# Recognition of a DUF4168 domain by a nanobody

The target is a DUF4168 domain-containing protein from Flavobacteriales.

Target sequence: MKKLFLTLTLALASTALFAQIPSMNSMGIDPGKQTDMLMEQLASKIDMSDEQVAKMTDIHNEFFKAADKIVESGTMEQMNKLMGEKDSKVQSLLSKEDFIKYKEVTKQSTGALLDKMRKKSKE

Starting nanobody, numbered sequentially: QVQLQESGGGLVQAGGSLRLSCAASGSIPVFYRMGWYRQAPGKQRELVAHSGRGGSSDYADSVKGRFTISRDNAKNTVYLQMNSLKPEDTAVYYCNAYELYRSSGGPEYWGQGTQVTVSS

The two are predicted to dock like this:
């Protein structure tokens, strides 16, 4: 059993504060907050230019928005494709050294998304 | 040179609303975080709210549920909608912005402030 599921469960529980109304932007995991948390983690490892910060922000806003939808109503195949497309965009934007650091920083969150998809498919 | 200019302050009755705006001008870098601090007479400047470039919002406990921060990255503008205002919200409100990865401590930018006065 992975500790990451426990952390993810707590994050989902925090969205229960808005459970009386299923709202479009405060239900579940907030893509903008996930992006900003990632960008702060990356800044401690990677020295990004202004252009890289802007593009990385846009890439991950789109990724987390799409990932939330796939977790809700999609398939593992769709999630794997989304992750590959995101990684391809990031790889073309970063140096090889920085992309290695990016993959290390995102390792846990990537694993958590895949584990959520595996649990959903067994239900 | 970057300049931040606040607007939208003023005098309002308790229970009322105000909307603050802060726009950047000059040679504008990519701001990671934009937000608002406030300082009442004789008190230390305190955080009110921050908004990240990705769209996150973080609030001081004293304003949660009453204030809403938003930003427009294309216009380099941040907004603070202040509802259910209380006399305790009376302060000079300062816009703040900073860049992400720029060396430890990264450059910070501050506006000159706009007065908000809430009368009972």
């Amino acid at each position: 059993m992975k500790k990451l599921f426990l952390t993810l469960t707590l994050a989902l529980a925090s969205t229960a504060l808005f459970a009386q109304i299923p709202s479009m932007n405060s239900m579940g995991i907030d893509p903008g907050k996930q992006t900003d948390m990632l960008m702060e983690q990356l800044a401690s490892k990677i020295d990004m230019s202004d252009e890289q910060v802007a593009k990385m922000t846009d890439i991950h806003n789109e990724f987390f928005k799409a990932a939330d939808k796939i977790v809700e109503s999609g398939t593992m195949e769709q999630m794997n494709k989304l992750m590959g497309e995101k990684d391809s965009k990031v790889q073309s934007l970063l140096s090889k050294e920085d992309f290695i650091k990016y993959k290390e920083v995102t390792k846990q969150s990537t694993g958590a998304l895949l584990d959520k998809m595996r649990k959903k498919s067994k239900e | 040179q970057v300049q931040l200019q606040e607007s939208g302050g003023g005098l309002v009755q308790a229970g009322g609303s105000l909307r603050l705006s802060c726009a950047a001008s000059g040679s504008i870098p990519v701001f990671y975080r934009m937000g608002w601090y406030r300082q009442a007479p004789g008190k230390q400047r305190e955080l009110v709210a921050h908004s990240g470039r990705g769209g996150s919002s973080d609030y001081a406990d004293s304003v949660k549920g009453r204030f809403t921060i938003s930003r427009d990255n294309a216009k380099n503008t941040v907004y603070l909608q202040m509802n259910s205002l209380k006399p305790e919200d009376t302060a000079v409100y300062y816009c703040n912005a900073y860049e992400l990865y720029r060396s430890s401590g990264g450059p910070e930018y501050w506006g000159q402030g706009t007065q908000v006065t809430v009368s009972s």

All structures and binding effects here are computed and still await testing at the bench.

## G54P

The backbone of G54, in the binder's CDR2, hydrogen-bonds to target helix residues D36 and N61. Proline here is predicted to be very harmful relative to the starting baseline. No reliable binding mode emerges, perhaps because proline lacks an amide hydrogen and restricts the backbone.

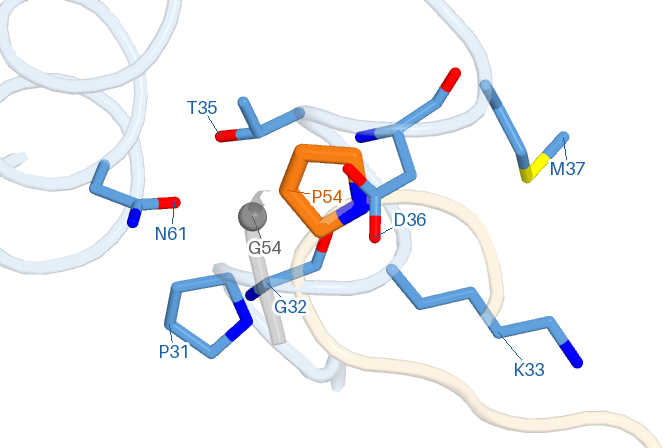
G54P near target D36 and N61, with the old side chain gray, the new one orange and target residues blue. Only one of the repeated predictions is pictured each time, with dashes for its possible hydrogen bonds; only those that persist from model to model count as bonds in the text.

## P29N

P29 in CDR1 only grazes target D50. Asparagine is predicted to be harmful. The mutant's placement becomes uncertain, suggesting that proline's rigidity helps shape the loop.

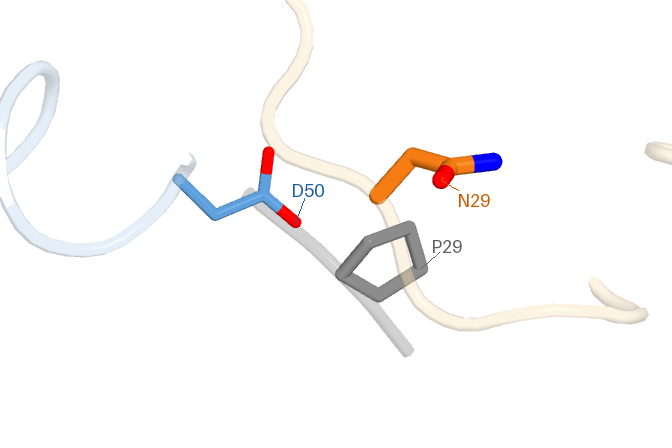
P29N beside target D50.

## V30R+G55Y

V30 in CDR1 rests against target D50 and makes a backbone hydrogen bond to it, while the backbone of G55 in CDR2 bonds to target D36. The pair is predicted to be strongly harmful, and no convincing complex forms. Either larger side chain could crowd a close backbone contact.

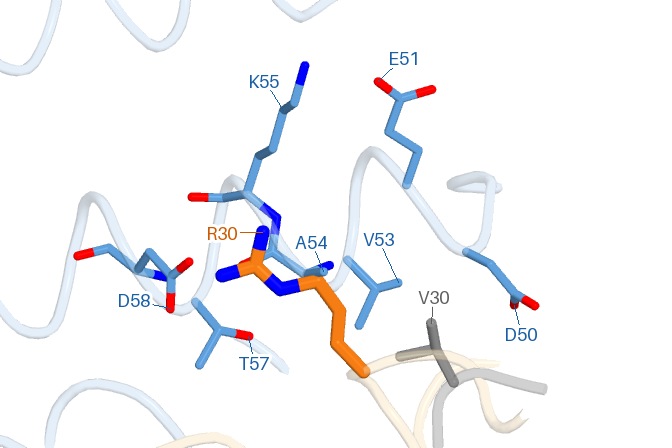
V30R, from the double mutant, near target D50, V53 and A54.

## E99K

E99 in CDR3 holds its negative charge close to that of target D50. Lysine is predicted to be helpful, and this mutant becomes the baseline. K99 forms a salt bridge with D50, the pose shifts, and binder R102 gains contact with target loop residue D47. Turning repulsion into attraction is the likely benefit.

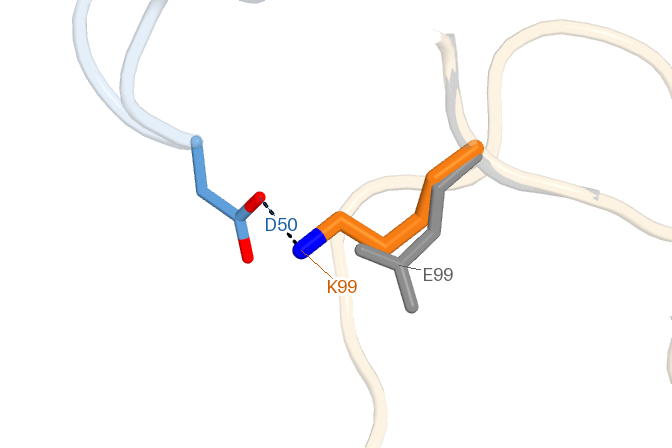
E99K beside target D50.

## G55Q

Binder G55 meets target D36 through a backbone hydrogen bond. The prediction for glutamine is a very harmful one, with no dependable pose. Glycine probably permits a tight turn or close approach that larger residues obstruct.

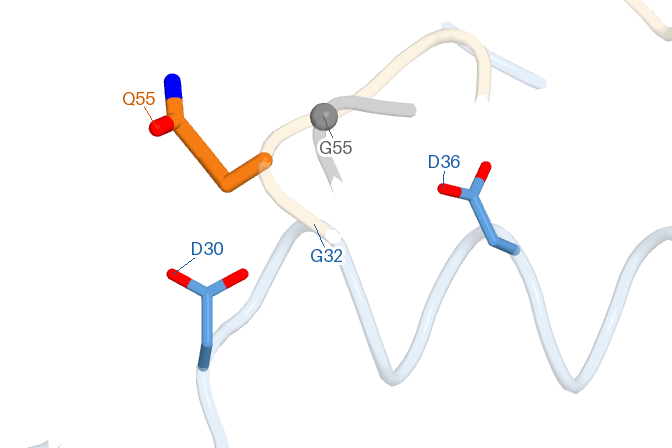
G55Q near target D30, G32 and D36.

## D58R

D58 in CDR2 has no lasting contact with the target. Even so, arginine is predicted to be highly harmful. The binder can no longer be placed reliably, a loss that direct contacts do not explain.

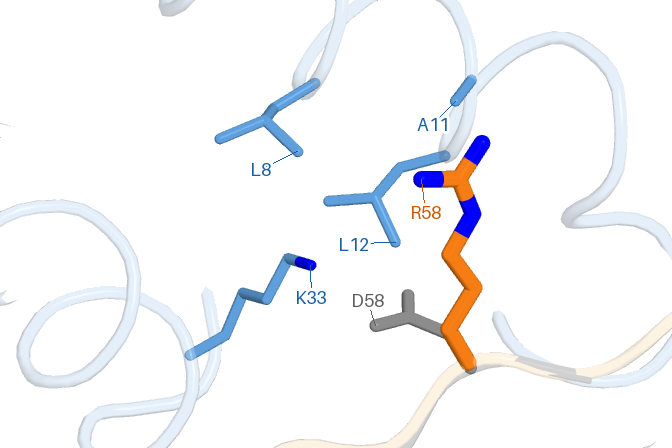
D58R with target L8, A11, L12 and K33.

## V30R

Binder V30, which packs against and hydrogen-bonds to target D50, now changes alone. The mutation is predicted to be very harmful even without G55Y, leaving the complex poorly defined. Arginine may be too long for this site, despite the acid nearby.

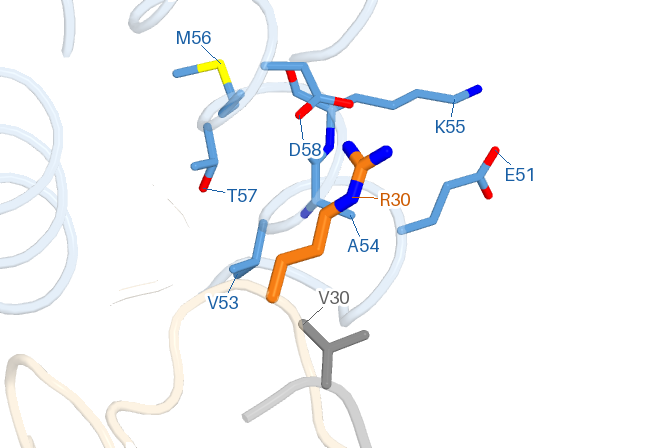
V30R near target V53, A54 and T57.

## G52Y

G52 in CDR2 makes only glancing contact with target D36. Tyrosine is predicted to be helpful and joins E99K in the baseline. Y52 packs against D36 in a shifted pose, while binder R33 loses its salt bridge to target E40 and binder S56 stops packing on D36. The ring plausibly fills enough empty space to outweigh those losses.

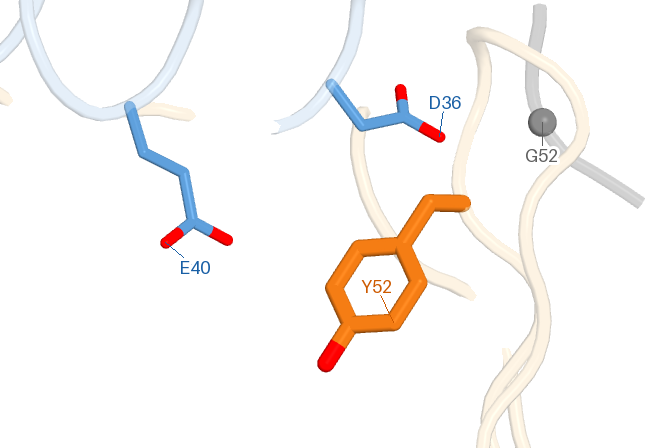
G52Y beside target D36 and E40.

## V30I+S56G

Binder V30 lies against target D50. S56 in CDR2 touches target K33 and hydrogen-bonds to D36 through both backbone and side chain. Together the mutations are predicted to be severely harmful, and the binding mode is unresolved. Loss of the serine hydroxyl or the extra bulk of isoleucine could be responsible.

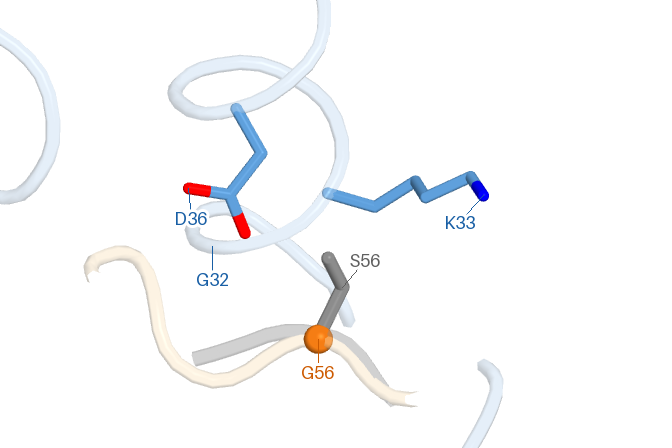
S56G, from the double mutant, near target G32, K33 and D36.

## K99R

Binder K99 forms a salt bridge with target D50. Arginine is predicted to be harmless but no better, so the baseline keeps lysine. The bridge survives a shift in pose, suggesting that positive charge matters more than the group carrying it.

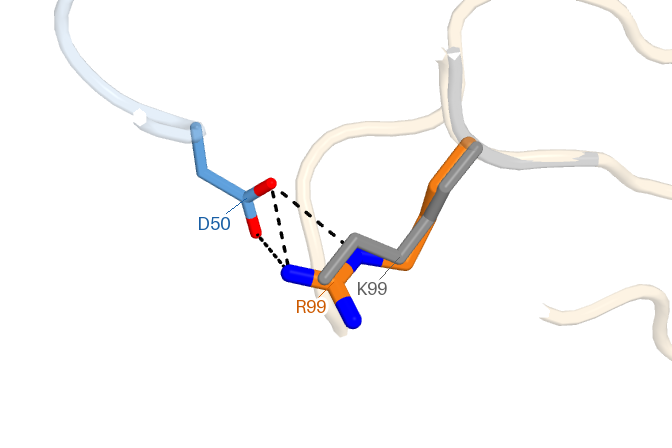
K99R beside target D50.

## S56P+D58G

Binder S56 hydrogen-bonds to target D36 and leans on target K33, which binder D58 now just brushes. This combination is predicted to be very harmful and yields no trustworthy pose. Proline removes both hydroxyl and amide hydrogen, and glycine may loosen the backbone, but their effects cannot be separated.

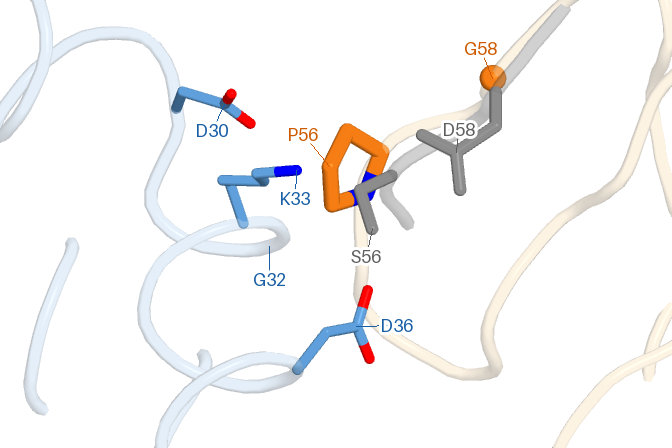
S56P+D58G near target G32, K33 and D36.

## R33M+K99R

R33 in CDR1 no longer has a steady target partner, while binder K99 pairs with target D50. The double mutation is predicted to be helpful, and both changes enter the baseline. R99 keeps the salt bridge, M33 makes no steady contact, and binder V30 gains packing on target A54. Since K99R alone is neutral, R33M appears to contribute, by itself or with R99. Removing an unpaired charge may let the loops settle.

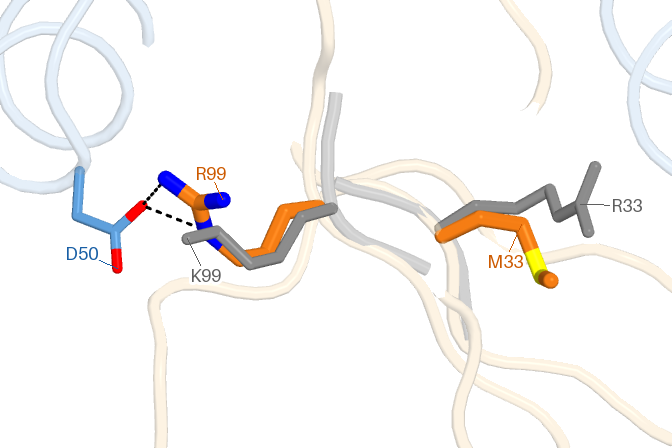
R33M+K99R, with target D50.

## R53H

R53 in CDR2 lies against target helix residues A54 and T57. Histidine is predicted to be strongly harmful. H53 touches the same two residues, but the pose shifts and binder V30 loses A54. A short, rigid ring may substitute poorly for arginine's flexible reach.

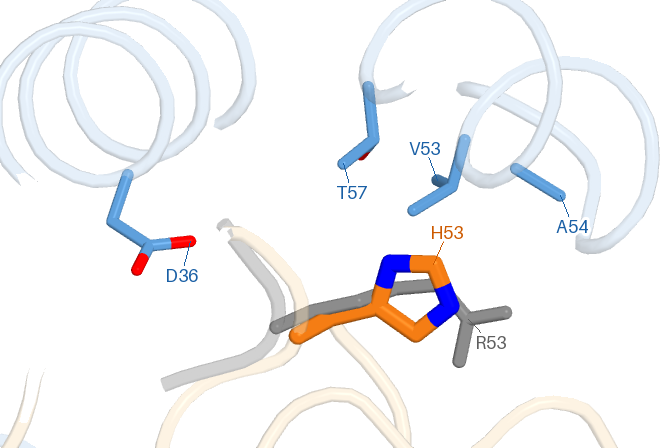
R53H near target D36, V53, A54 and T57.

## D58I

Binder D58 makes no persistent target contact in this baseline. Replacing it with isoleucine is predicted to be very harmful. The pose moves, and I58 also lacks a steady partner. Contacts offer no explanation, though aspartate might support CDR2 indirectly.

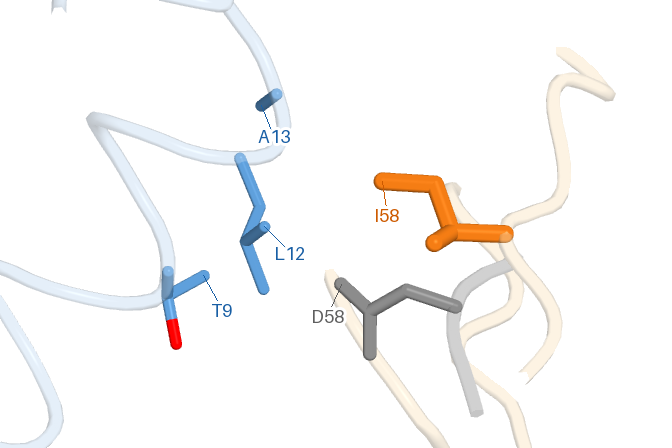
D58I with target T9, L12 and A13.

## S56K+G105Y

Binder S56 packs against target K33 and D36 and hydrogen-bonds to the latter, whereas G105 in CDR3 has no stable contact. Changing both is predicted to be highly harmful, with no clear docking arrangement. Lysine may not fit where serine's small hydroxyl does, although the tyrosine could also be at fault.

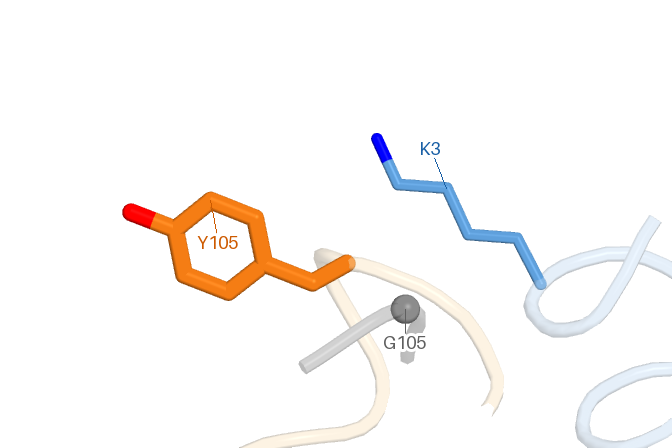
G105Y, from the double mutant, near target K3.

## G54D

Binder G54 uses its backbone to bond with target D36 and N61. Aspartate is predicted to be very harmful, and the mutant finds no well-defined pose. Repulsion from D36 may contribute, but uncharged proline also fares badly, which points to a need for glycine's size or flexibility.

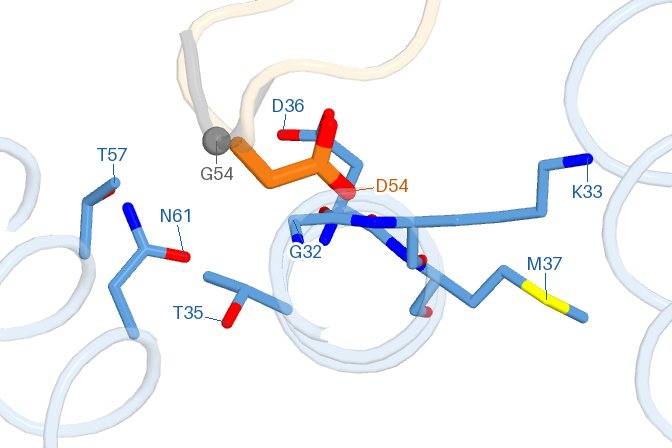
G54D near target D36, T57 and N61.

## The design with R33M+G52Y+E99R

The best design carries R33M+G52Y+E99R relative to the start. It is predicted to bind far better, through a confidently modelled interface.

Final sequence: QVQLQESGGGLVQAGGSLRLSCAASGSIPVFYMMGWYRQAPGKQRELVAHSYRGGSSDYADSVKGRFTISRDNAKNTVYLQMNSLKPEDTAVYYCNAYRLYRSSGGPEYWGQGTQVTVSS

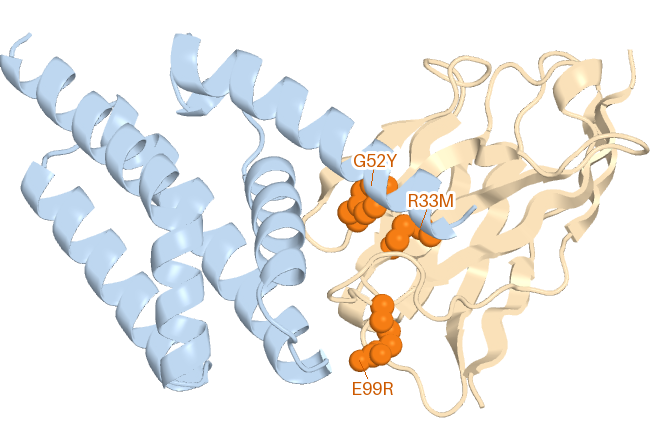
The final complex, with the target pale blue, the binder pale orange and the mutated side chains as orange spheres.

## What the target wants

The predictions favor a CDR2 that fits closely around target D36. Binder G54, G55 and S56 all hydrogen-bond to this acid, and Y52 packs against it. Glycine is preferred at 54 and 55, whereas 52 has room for an aromatic ring. Serine is the cautious choice at 56, although it is never mutated alone. At 53, arginine suits target A54 and T57 much better than histidine does.

Around target D50, the predictions favor lysine or arginine at binder position 99 and a compact valine at 30. The interface extends through binder Y32 on target D36 and E40, binder L100 on the hydrophobic M39, A43 and V53, and binder R102 in a salt bridge with D47. These three binder positions are untested by mutation.

The changes to avoid are an acid facing D50, bulk in the CDR2 glycine turn, and arginine at 30. Residues with little contact also deserve care: the predictions favor keeping binder P29 and D58, and placing methionine at 33 alongside R99.